Covering a Strand Face That Is Greasy, Aromatic and Acidic at Once

The target is the Cyanovirin-N domain-containing protein from the fungus Calocera cornea, and the site in question is a broad face built mostly from beta strands. Its chemistry is mixed. Ala47, Leu49, Leu113, Leu118 and Ile120 offer greasy surface, Tyr69, Tyr153 and Tyr156 add aromatic rings, and Glu61, Asp114, Asp129 and Glu143 bring negative charge. At one edge, a loop with Gln136 and Thr137 is polar but uncharged. A binder has to match each patch without putting the wrong chemistry on its neighbor.

Every label of better or worse binding here comes from computed interface scores, not experiments, and the structures are computed too.

Target sequence: MRFLSFAALFGLALAERTGPLRPRQSPQSCDFYKCPSNDARGSDLMAALTSVGTEHTVNCEYFDLTSCYYNYNTGAEDIAPQPCPPAAACVPHSQPITCTSYGCPTILGTTYLDSNFLDIDGLEVWACDYLYSGSQTDTVSCEYFTSMNGQVYSAYSTRPGGASQCPPRISCA

The starting binder is a 74-residue miniprotein that lays its own strands against this face.

Starting binder sequence: MELPNGIRMNVSAHVIEEKPDHVIVFAFVILTDKDGNVLAFNRSRFKVDKETGEITLIDSKGLEKVLEVLEELR

Predicted starting complex, target first:
């Protein structure tokens, strides 16, 4: 009986944390939107992508094969059927990031592999890659625009709970 | 896949975006030694057109080092 009560409370807390329109959010406007860590069924995020070009969407892929696409400017549903969360997660404004050089965040359970600059449609991206300890195939990738105050470009992992560890903004070395 | 000198090649690929007209795939090739240490890896991201099957490379990293390790096995 104690385990059932704990699981119910934990499940409610998770559902409460997936919504970008939390009742207690301050009046600060969102700087950008990112994929929620879980869909409405509780499945973990597998891949997040900020789509550049003429279609500006936040694209979220979950381990239960749910695909969710949100408007880049508002976080509102673009193509986000159930069990997609009703909106993308708000990332508030922060102090300007002025890195002399870029670094890679700590990702729990992994070993750093490499980092590199990429050119994605004329936008510079800083990419960090990781391998799960004890694995030869399970990875995490965290990628950031070097413009737009270091906003996350993409996050990916082969394991549940990996992609959501990518911070929403670029790290300084 | 096992190669000479106890080197292993591990390949994985996953769909990271699916749209009605295309998919985007993240693919990894990881080479490890007999003790499990990473010797090299290649990471590629490409788009596959669903109607034509056309593949467009978005980015690729680390192929040169992977090829160097593989050439040492020839």
């Amino acid at each position: 009986m104690r385990f059932l009560s704990f699981a119910a409370l934990f499940g409610l807390a998770l559902a409460e944390r997936t919504g970008p329109l939390r009742p207690r959010q301050s009046p600060q406007s969102c700087d950008f939107y990112k994929c929620p860590s879980n869909d409405a069924r509780g499945s973990d995020l597998m891949a997040a992508l900020t789509s550049v070009g003429t279609e500006h969407t936040v694209n979220c892929e979950y381990f239960d094969l749910t695909s969710c696409y949100y408007n880049y400017n508002t976080g509102a549903e673009d193509i986000a059927p159930q069990p997609c969360p009703p909106a993308a997660a708000c990332v508030p404004h922060s102090q300007p990031i002025t890195c002399t050089s870029y670094g890679c965040p700590t990702i729990l359970g992994t070993t750093y592999l490499d980092s590199n600059f990429l050119d994605i449609d004329g936008l510079e991206v800083w990419a960090c890659d990781y391998l799960y300890s004890g694995s030869q195939t399970d990875t995490v990738s965290c990628e950031y625009f070097t413009s737009m105050n270091g906003q996350v470009y993409s996050a990916y992992s082969t394991r549940p709970g990996g992609a959501s560890q990518c911070p929403p903004r670029i790290s300084c070395a | 896949m096992e190669l000479p000198n106890g080197i292993r090649m591990n390949v994985s690929a996953h769909v990271i975006e699916e749209k009605p007209d295309h998919v985007i795939v993240f693919a990894f090739v990881i080479l490890t030694d007999k003790d499990g240490n990473v010797l090299a890896f290649n990471r590629s991201r490409f788009k596959v057109d669903k109607e034509t099957g056309e593949i467009t490379l978005i980015d690729s990293k680390g192929l040169e080092k992977v090829l160097e390790v593989l050439e040492e096995l020839r």

The first candidate carries two mutations, Lys19 to Glu and Ile30 to Val. Lys19, on the binder's second strand, forms a salt bridge with target Glu55 and rests on target Tyr69. Ile30, on the third strand, makes only slight contact around target Thr137. Tried together, these mutations make binding to the target drop, per the model, so the starting design stays the best so far. The variant has no reliably modelled placement, so its new contacts can't be read. One plausible reason is charge: Glu19 would face Glu55 with like charge.

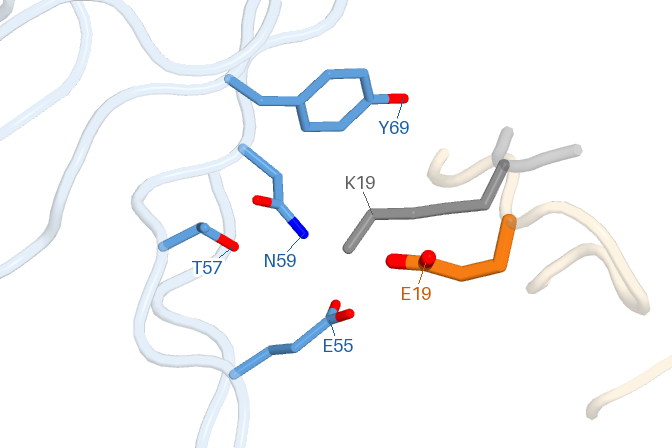
Lys19 to Glu laid onto the earlier design's pose, with the old side chain in gray, the new one in orange, and target residues Glu55, Thr57, Asn59 and Tyr69 in blue. Dashes in these pictures mark polar contacts in a single prediction; the text counts only contacts that most of the models share.

The next candidate pairs Val38 to Glu with Asp59 to Met. Val38 sits in a binder loop against target Leu113, and Asp59, on the fifth strand, lies against target Leu118. This variant binds the target worse, probably, and the starting design is kept. Again the modelled placement is too uncertain to show contacts. A charged Glu38 beside Leu113 is a likely mismatch, whereas Met59 looks compatible with Leu118 on paper, but the two effects can't be separated.

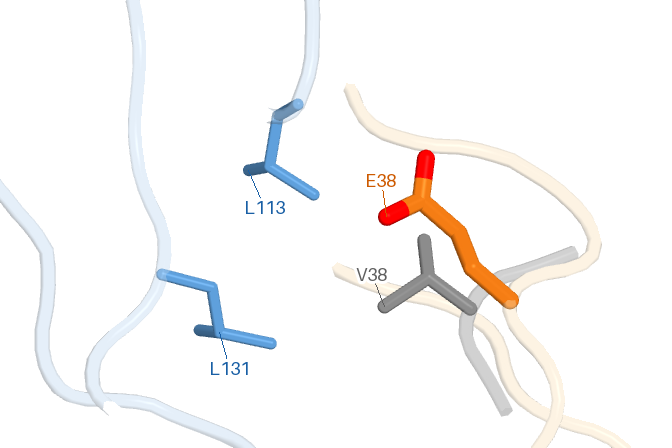
Val38 to Glu laid onto the earlier design's pose, with target residues Leu113 and Leu131.

Now a single mutation, Ile16 to Lys. Ile16 is on the second strand, where it covers target Ala47 and Tyr156. With Lys16 introduced, the predicted affinity of the binder for the target falls, and the best design so far is unchanged. No dependable placement emerges for the variant. The likely problem is a charged side chain replacing a greasy one at a mostly nonpolar spot.

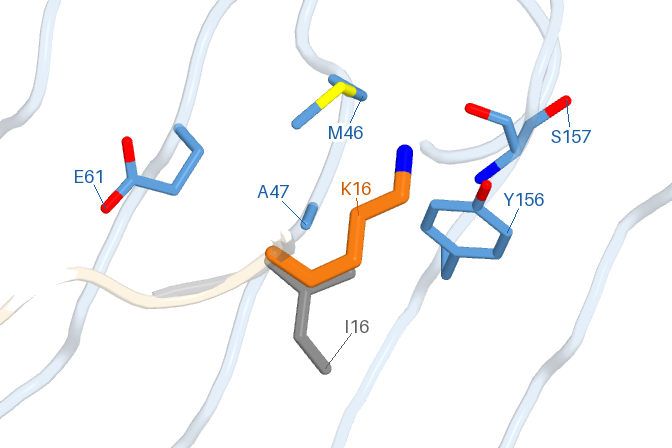
Ile16 to Lys laid onto the earlier design's pose, with target residues Met46, Ala47, Glu61, Tyr156 and Ser157.

Another candidate combines Glu17 to Tyr and Arg43 to Gln. Glu17, on the second strand, packs against target Leu49 and hydrogen-bonds to target Asn59. Arg43, on the fourth strand, makes salt bridges with target Asp129 and Glu143. Provided both mutations are present, the binder's hold on the target is expected to loosen, so neither is carried forward. The contacts of the variant can't be trusted. Gln43 is neutral and cannot form those salt bridges, which may explain some of the loss, though Tyr17 could contribute too.

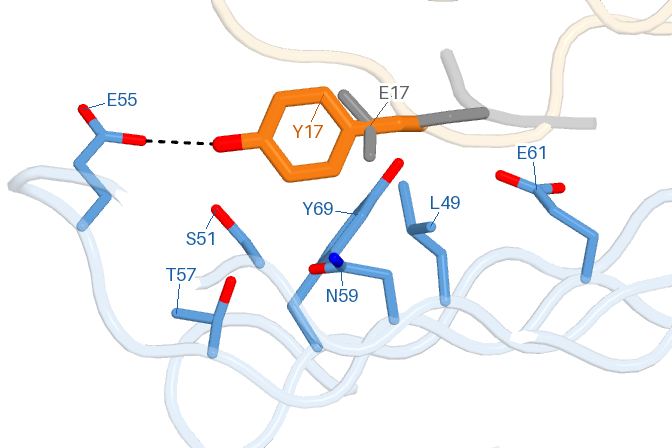
Glu17 to Tyr, with target residues Leu49, Ser51, Glu55, Thr57, Asn59, Glu61 and Tyr69.

At position 18, on the second strand, the mutation is Glu18 to Pro. Glu18 holds the target through its backbone, which hydrogen-bonds to Glu61 and Tyr69. Here's what proline does to this binder: it leaves the predicted affinity about unchanged, and the starting design remains the reference. Pro18 keeps the backbone bond to Tyr69, loses the one to Glu61, and packs against target Asn59. Nearby, Ile16 now touches Glu61 and the backbone of Glu17 bonds to Tyr69. These gains may offset the lost bond.

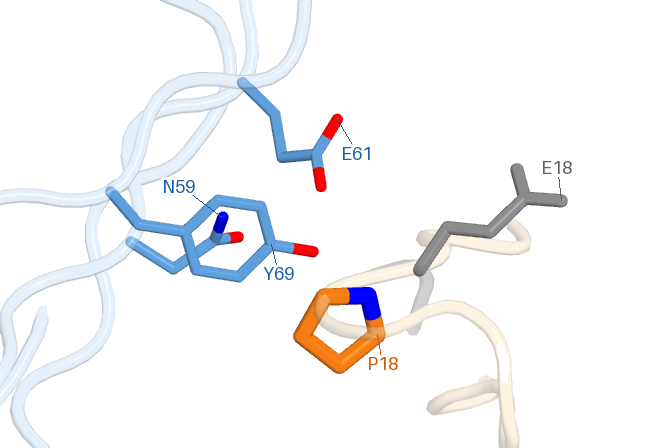
Glu18 to Pro, with target residues Asn59, Glu61 and Tyr69.

Two aromatic side chains come next: Phe41 to Tyr and Asp59 to Tyr. Phe41, on the fourth strand, packs against target Leu113 and Asp129, while Asp59 touches Leu118. Tried together, they make binding to the target rise, per the model, and this double mutant becomes the best design so far. Tyr41 stays on Leu113, reaches Asp114 and hydrogen-bonds to Asp129. Tyr59 covers Leu118 and Ile120 and hydrogen-bonds to Glu143. Binder Lys61 loses its salt bridges with Asp114 and Asp129, so the change is not all gain. Tyrosine probably suits both spots because it offers a ring for the greasy residues and a hydroxyl for the acidic ones, but the pair shares the credit.

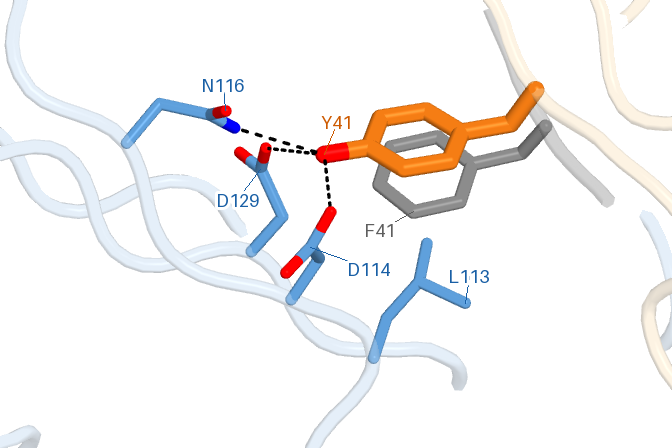
Phe41 to Tyr, with target residues Leu113, Asp114, Asn116 and Asp129.

Position 18 returns with a different side chain, Glu18 to Arg. In the new best design, Glu18 still contacts the target through backbone hydrogen bonds to Glu61 and Tyr69. The Arg18 variant binds the target better, probably, and it is carried forward. Both backbone bonds remain, and the Arg18 side chain adds packing and a salt bridge with Glu61. Opposite charge is the natural explanation: a negative side chain near Glu61 has given way to a positive one.

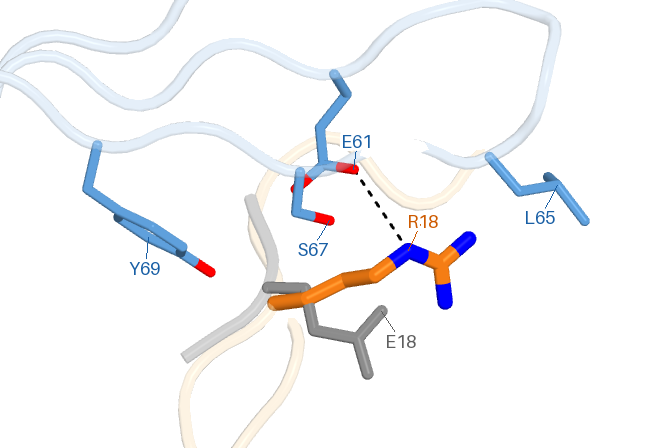
Glu18 to Arg, with target residues Glu61, Leu65, Ser67 and Tyr69.

Position 16 is also revisited, this time as Ile16 to Tyr. Ile16 now packs against target Ala47, Leu49 and Tyr156, and its backbone hydrogen-bonds to Asn59. With Tyr16 introduced, the predicted affinity of the binder for the target falls, so Ile16 stays. Tyr16 touches the same three residues but loses the backbone bond. Around it, Asn10 leaves Gln136, Glu17 leaves Leu49, and Arg18 gives up its backbone bond to Glu61. The bulkier side chain may be disturbing its neighbors.

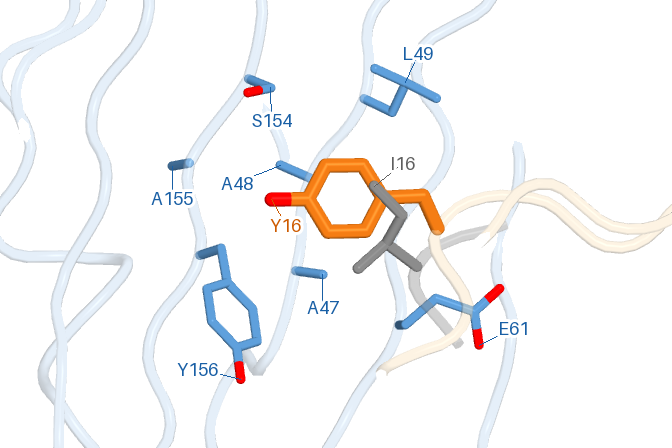
Ile16 to Tyr, with target residues Ala47, Ala48, Leu49, Glu61, Ser154, Ala155 and Tyr156.

The next pair is Gly36 to Pro, in a loop with only marginal contact to target Gln136, and Tyr41 to Gln. Tyr41 packs against Leu113 and Asp114 and hydrogen-bonds to Asp114, Asn116 and Asp129. Provided these mutations are present, the binder's hold on the target is predicted to loosen greatly, and the best design so far stands. The variant's placement is not modelled reliably. Losing the aromatic ring of Tyr41 is a plausible cause, but the proline may matter as well.

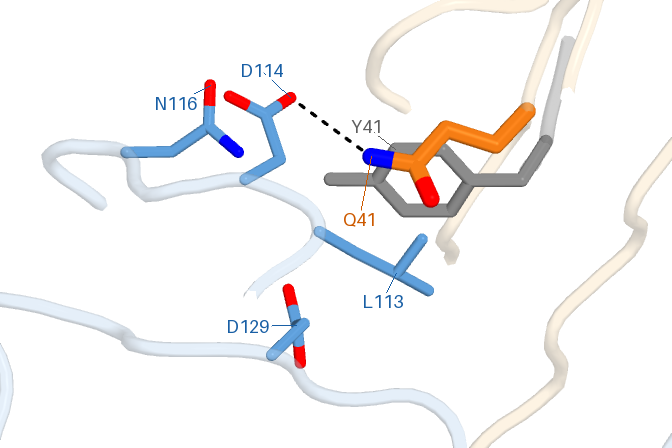
Tyr41 to Gln, with target residues Leu113, Asp114, Asn116 and Asp129.

Asn10 to Ile alters the second strand where it meets the polar loop, with Asn10 resting on target Gln136 and Thr137. Here's what Ile10 does to this binder: it lowers the predicted affinity by a large margin, and Asn10 is kept. Ile10 touches the same two residues, while His14 loses contact with Met46 and Ile16 loses its backbone bond to Asn59. A greasy side chain is a poor match for a polar patch, though the listed contacts alone hardly account for so large a drop.

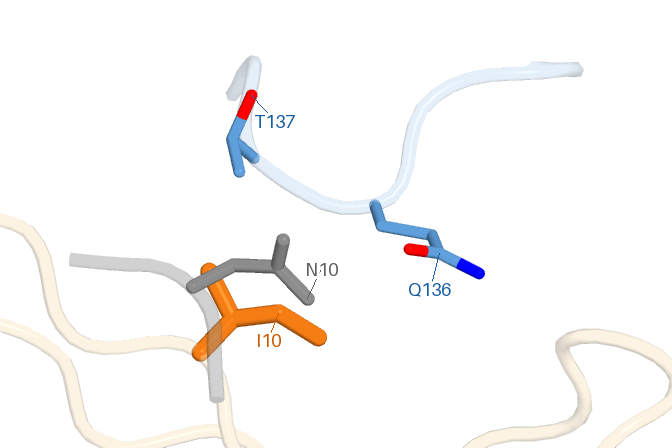
Asn10 to Ile, with target residues Gln136 and Thr137.

Another double mutant joins Arg8 to Glu and Arg43 to Lys. Arg8, on the second strand, hydrogen-bonds to target Gln136, and Arg43 forms salt bridges with Asp129 and Glu143. Tried together, they make binding to the target rise, per the model, giving a new best design so far. Glu8 is left with only marginal contact to Gln136. Lys43 keeps both salt bridges and adds a hydrogen bond to Ser141. Lys43 fits because it preserves the positive charge, but the pair doesn't show which mutation brings the gain.

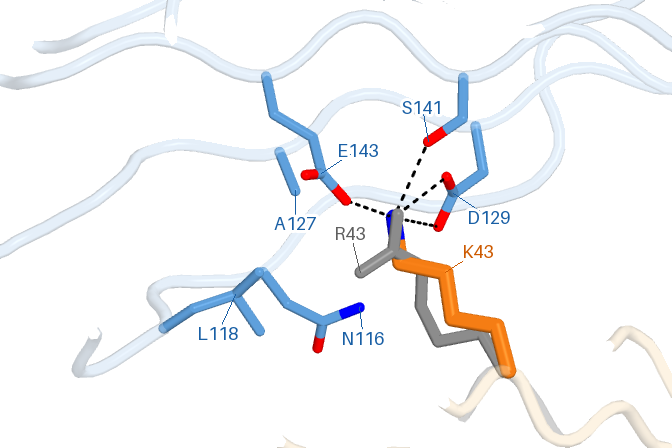
Arg43 to Lys, with target residues Asn116, Leu118, Ala127, Asp129, Ser141 and Glu143.

Phe26 to Met falls on the third strand, where Phe26 packs against target Ser141 and Tyr156. The Met26 variant binds the target far better, probably, and becomes the best design so far. Yet Met26 touches only Tyr156, and Lys19 loses its salt bridge with Glu55. Met is still greasy enough for Tyr156, but these contacts don't explain the size of the gain.

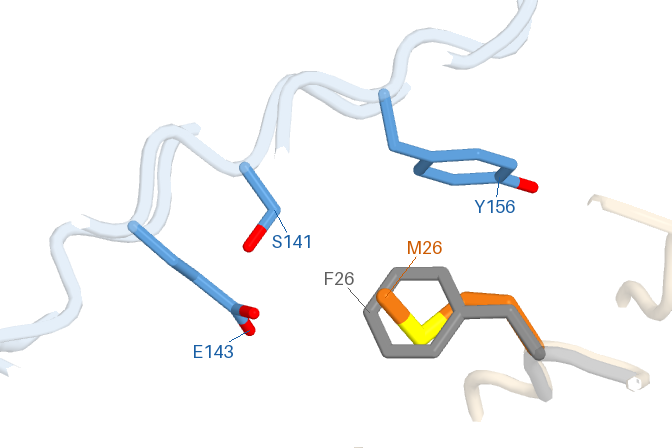
Phe26 to Met, with target residues Ser141, Glu143 and Tyr156.

Next come Asn10 to Glu and Met26 to Lys. Asn10 sits on Gln136 and Thr137, and Met26 on Tyr156. With both introduced, the predicted affinity of the binder for the target falls sharply, so neither is kept. Glu10 holds on to Thr137 only. Lys26 still touches Tyr156 and gains a hydrogen bond to Ser141, but Phe28 loses Tyr156 and Ile30 loses Thr137. Putting charge at one or both positions probably costs more than the new hydrogen bond returns.

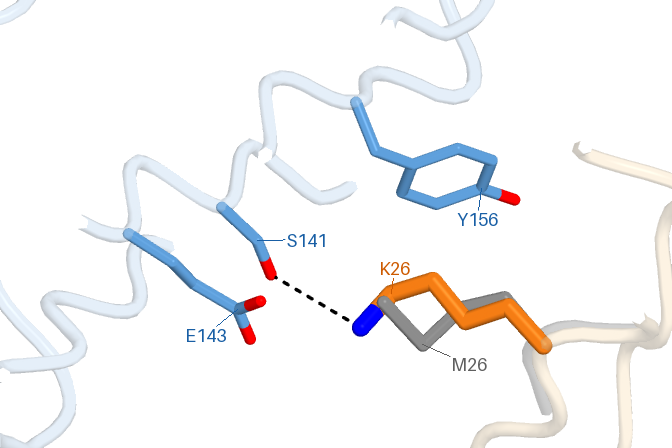
Met26 to Lys, with target residues Ser141, Glu143 and Tyr156.

Glu8 to Pro is paired with Tyr59 to Gln. Glu8 has only marginal contact with Gln136, while Tyr59 covers Leu118 and Ile120 and hydrogen-bonds to Glu143. Provided both mutations are present, the binder's hold on the target is expected to loosen, and the best design so far stays in place. Pro8 is as marginal as Glu8 was. Gln59 keeps Leu118 but loses Ile120 and Glu143, and binder Arg45 loses hydrogen bonds to Tyr153 and Ser154. The missing ring at position 59 is the likelier cause, though not an isolated one.

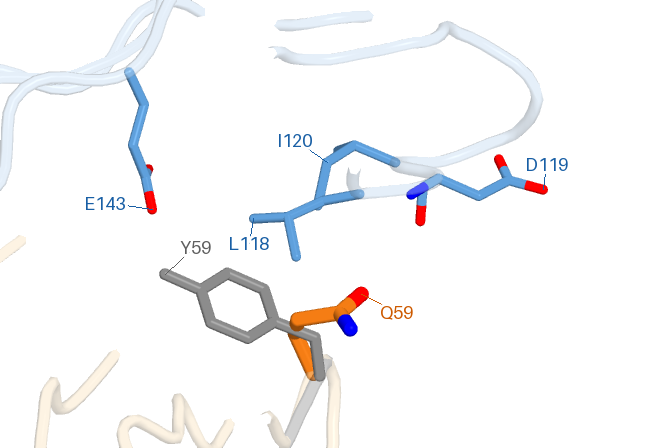
Tyr59 to Gln, with target residues Leu118, Asp119, Ile120 and Glu143.

Ile30 to Val now appears by itself, with Ile30 packing against target Thr137. Here's what Val30 does to this binder: it keeps the predicted affinity about unchanged, so the best design so far is retained. Val30 has only slight contact with Gln136, and Ile24 loses Leu49. The two side chains are both greasy and close in size, which fits the small effect.

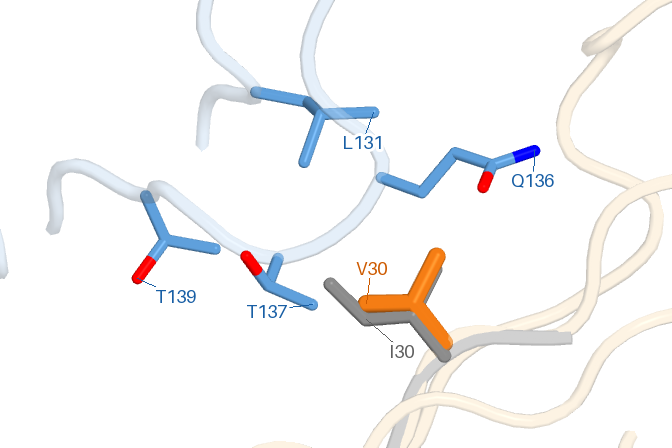
Ile30 to Val, with target residues Leu131, Gln136, Thr137 and Thr139.

The following candidate has Phe28 to Asn and Tyr59 to Arg. Phe28, on the third strand, packs against target Thr139 and Tyr156, and Tyr59 has the contacts already described. Tried together, they make binding to the target drop steeply, per the model, and both are rejected. Asn28 hydrogen-bonds to Thr139 but leaves Tyr156, and Arg59 makes only slight contact with Ile120 and Tyr153. Two aromatic side chains are gone at once, a likely reason for the loss, with no way to divide the blame.

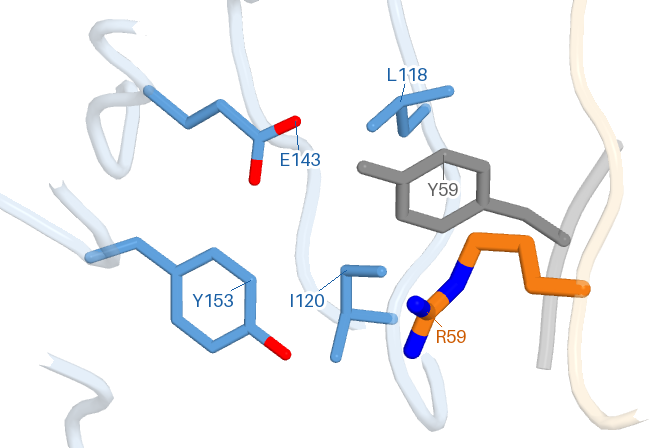
Tyr59 to Arg, with target residues Leu118, Ile120, Glu143 and Tyr153.

Tyr59 to His tests the same position alone, starting from the same contacts with Leu118, Ile120 and Glu143. The His59 variant binds the target about equally, probably, and Tyr59 is kept. His59 retains only Leu118, and Arg45 loses its hydrogen bond to Ser154, while His14 gains contact with Thr158. Histidine is also aromatic, which may be why the change is tolerated.

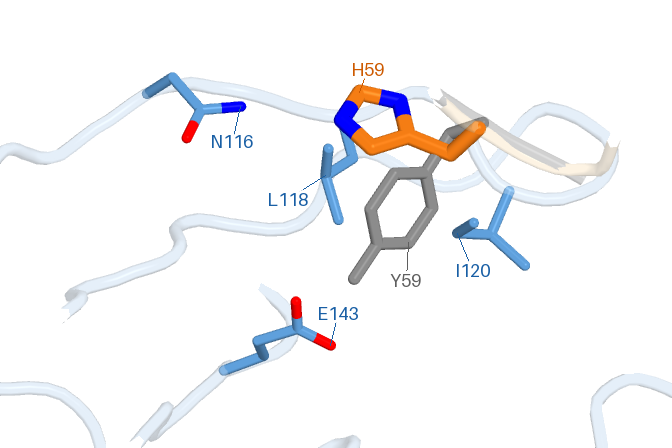
Tyr59 to His, with target residues Asn116, Leu118, Ile120 and Glu143.

Lys19 to Gln changes a residue that now packs against target Tyr69 and no longer has its salt bridge with Glu55. With Gln19 introduced, the predicted affinity of the binder for the target holds about steady, and Lys19 remains. Gln19 makes only slight contact with Asn59 and Tyr69. With no salt bridge left to lose, removing the positive charge probably costs little.

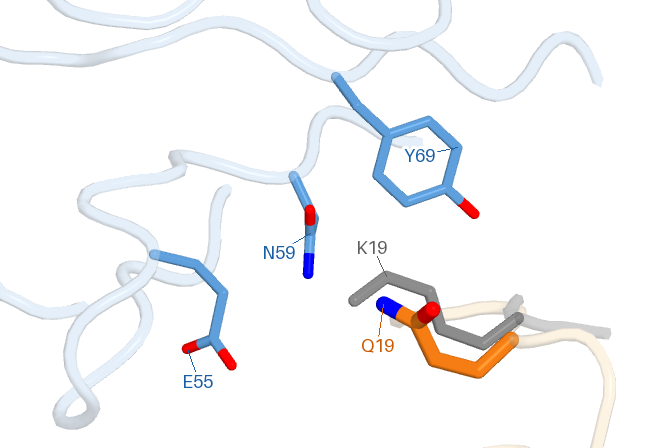
Lys19 to Gln, with target residues Glu55, Asn59 and Tyr69.

The best design overall is therefore the one that gained Met26, and it is predicted to bind far better than the starting binder. It carries six mutations: Arg8 to Glu, Glu18 to Arg, Phe26 to Met, Phe41 to Tyr, Arg43 to Lys and Asp59 to Tyr.

Final binder sequence: MELPNGIEMNVSAHVIERKPDHVIVMAFVILTDKDGNVLAYNKSRFKVDKETGEITLIYSKGLEKVLEVLEELR

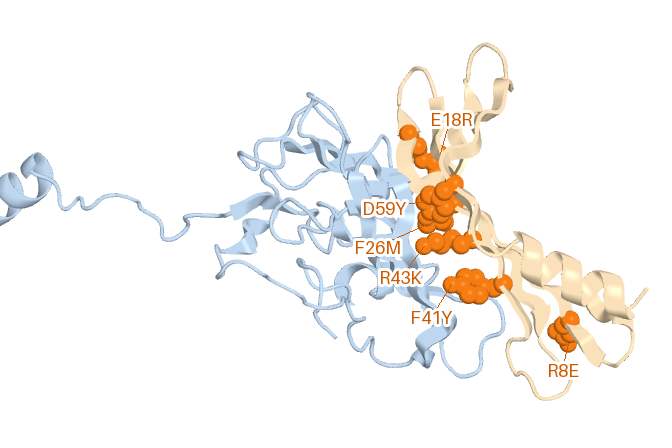
The whole final complex, with the target in pale blue, the binder in pale orange, and the side chains that differ from the start as orange spheres.

What does this target want from a binder? The predictions favor a greasy, moderately sized side chain at position 16, over Ala47 and Tyr156, where both Lys and Tyr do worse. At position 26, beside Tyr156, they strongly favor Met over Phe, for reasons the contacts leave open. Lys there fares badly, but only alongside a change at position 10.

Facing the acidic residues, they favor positive charge. Arg18 opposite Glu61 is the clearest case, since it was tested alone. Lys43 or Arg43 opposite Asp129 and Glu143 fits the same idea, although every change there came with another.

Positions 41 and 59 appear to want aromatic side chains that can also make polar contacts, Tyr at 41 and Tyr or His at 59. The support is partly indirect, because only His59 was tested alone. Phe28 and Val38 look worth keeping, with the same caution. Asn10 suits the polar patch at Gln136 and Thr137, and Ile is strongly disfavored there. Positions 19 and 30 tolerate the mild changes to Gln and Val.

The things to avoid, then, are charge on the greasy patches, greasy side chains on the polar loop, and the loss of positive charge near the target's acids.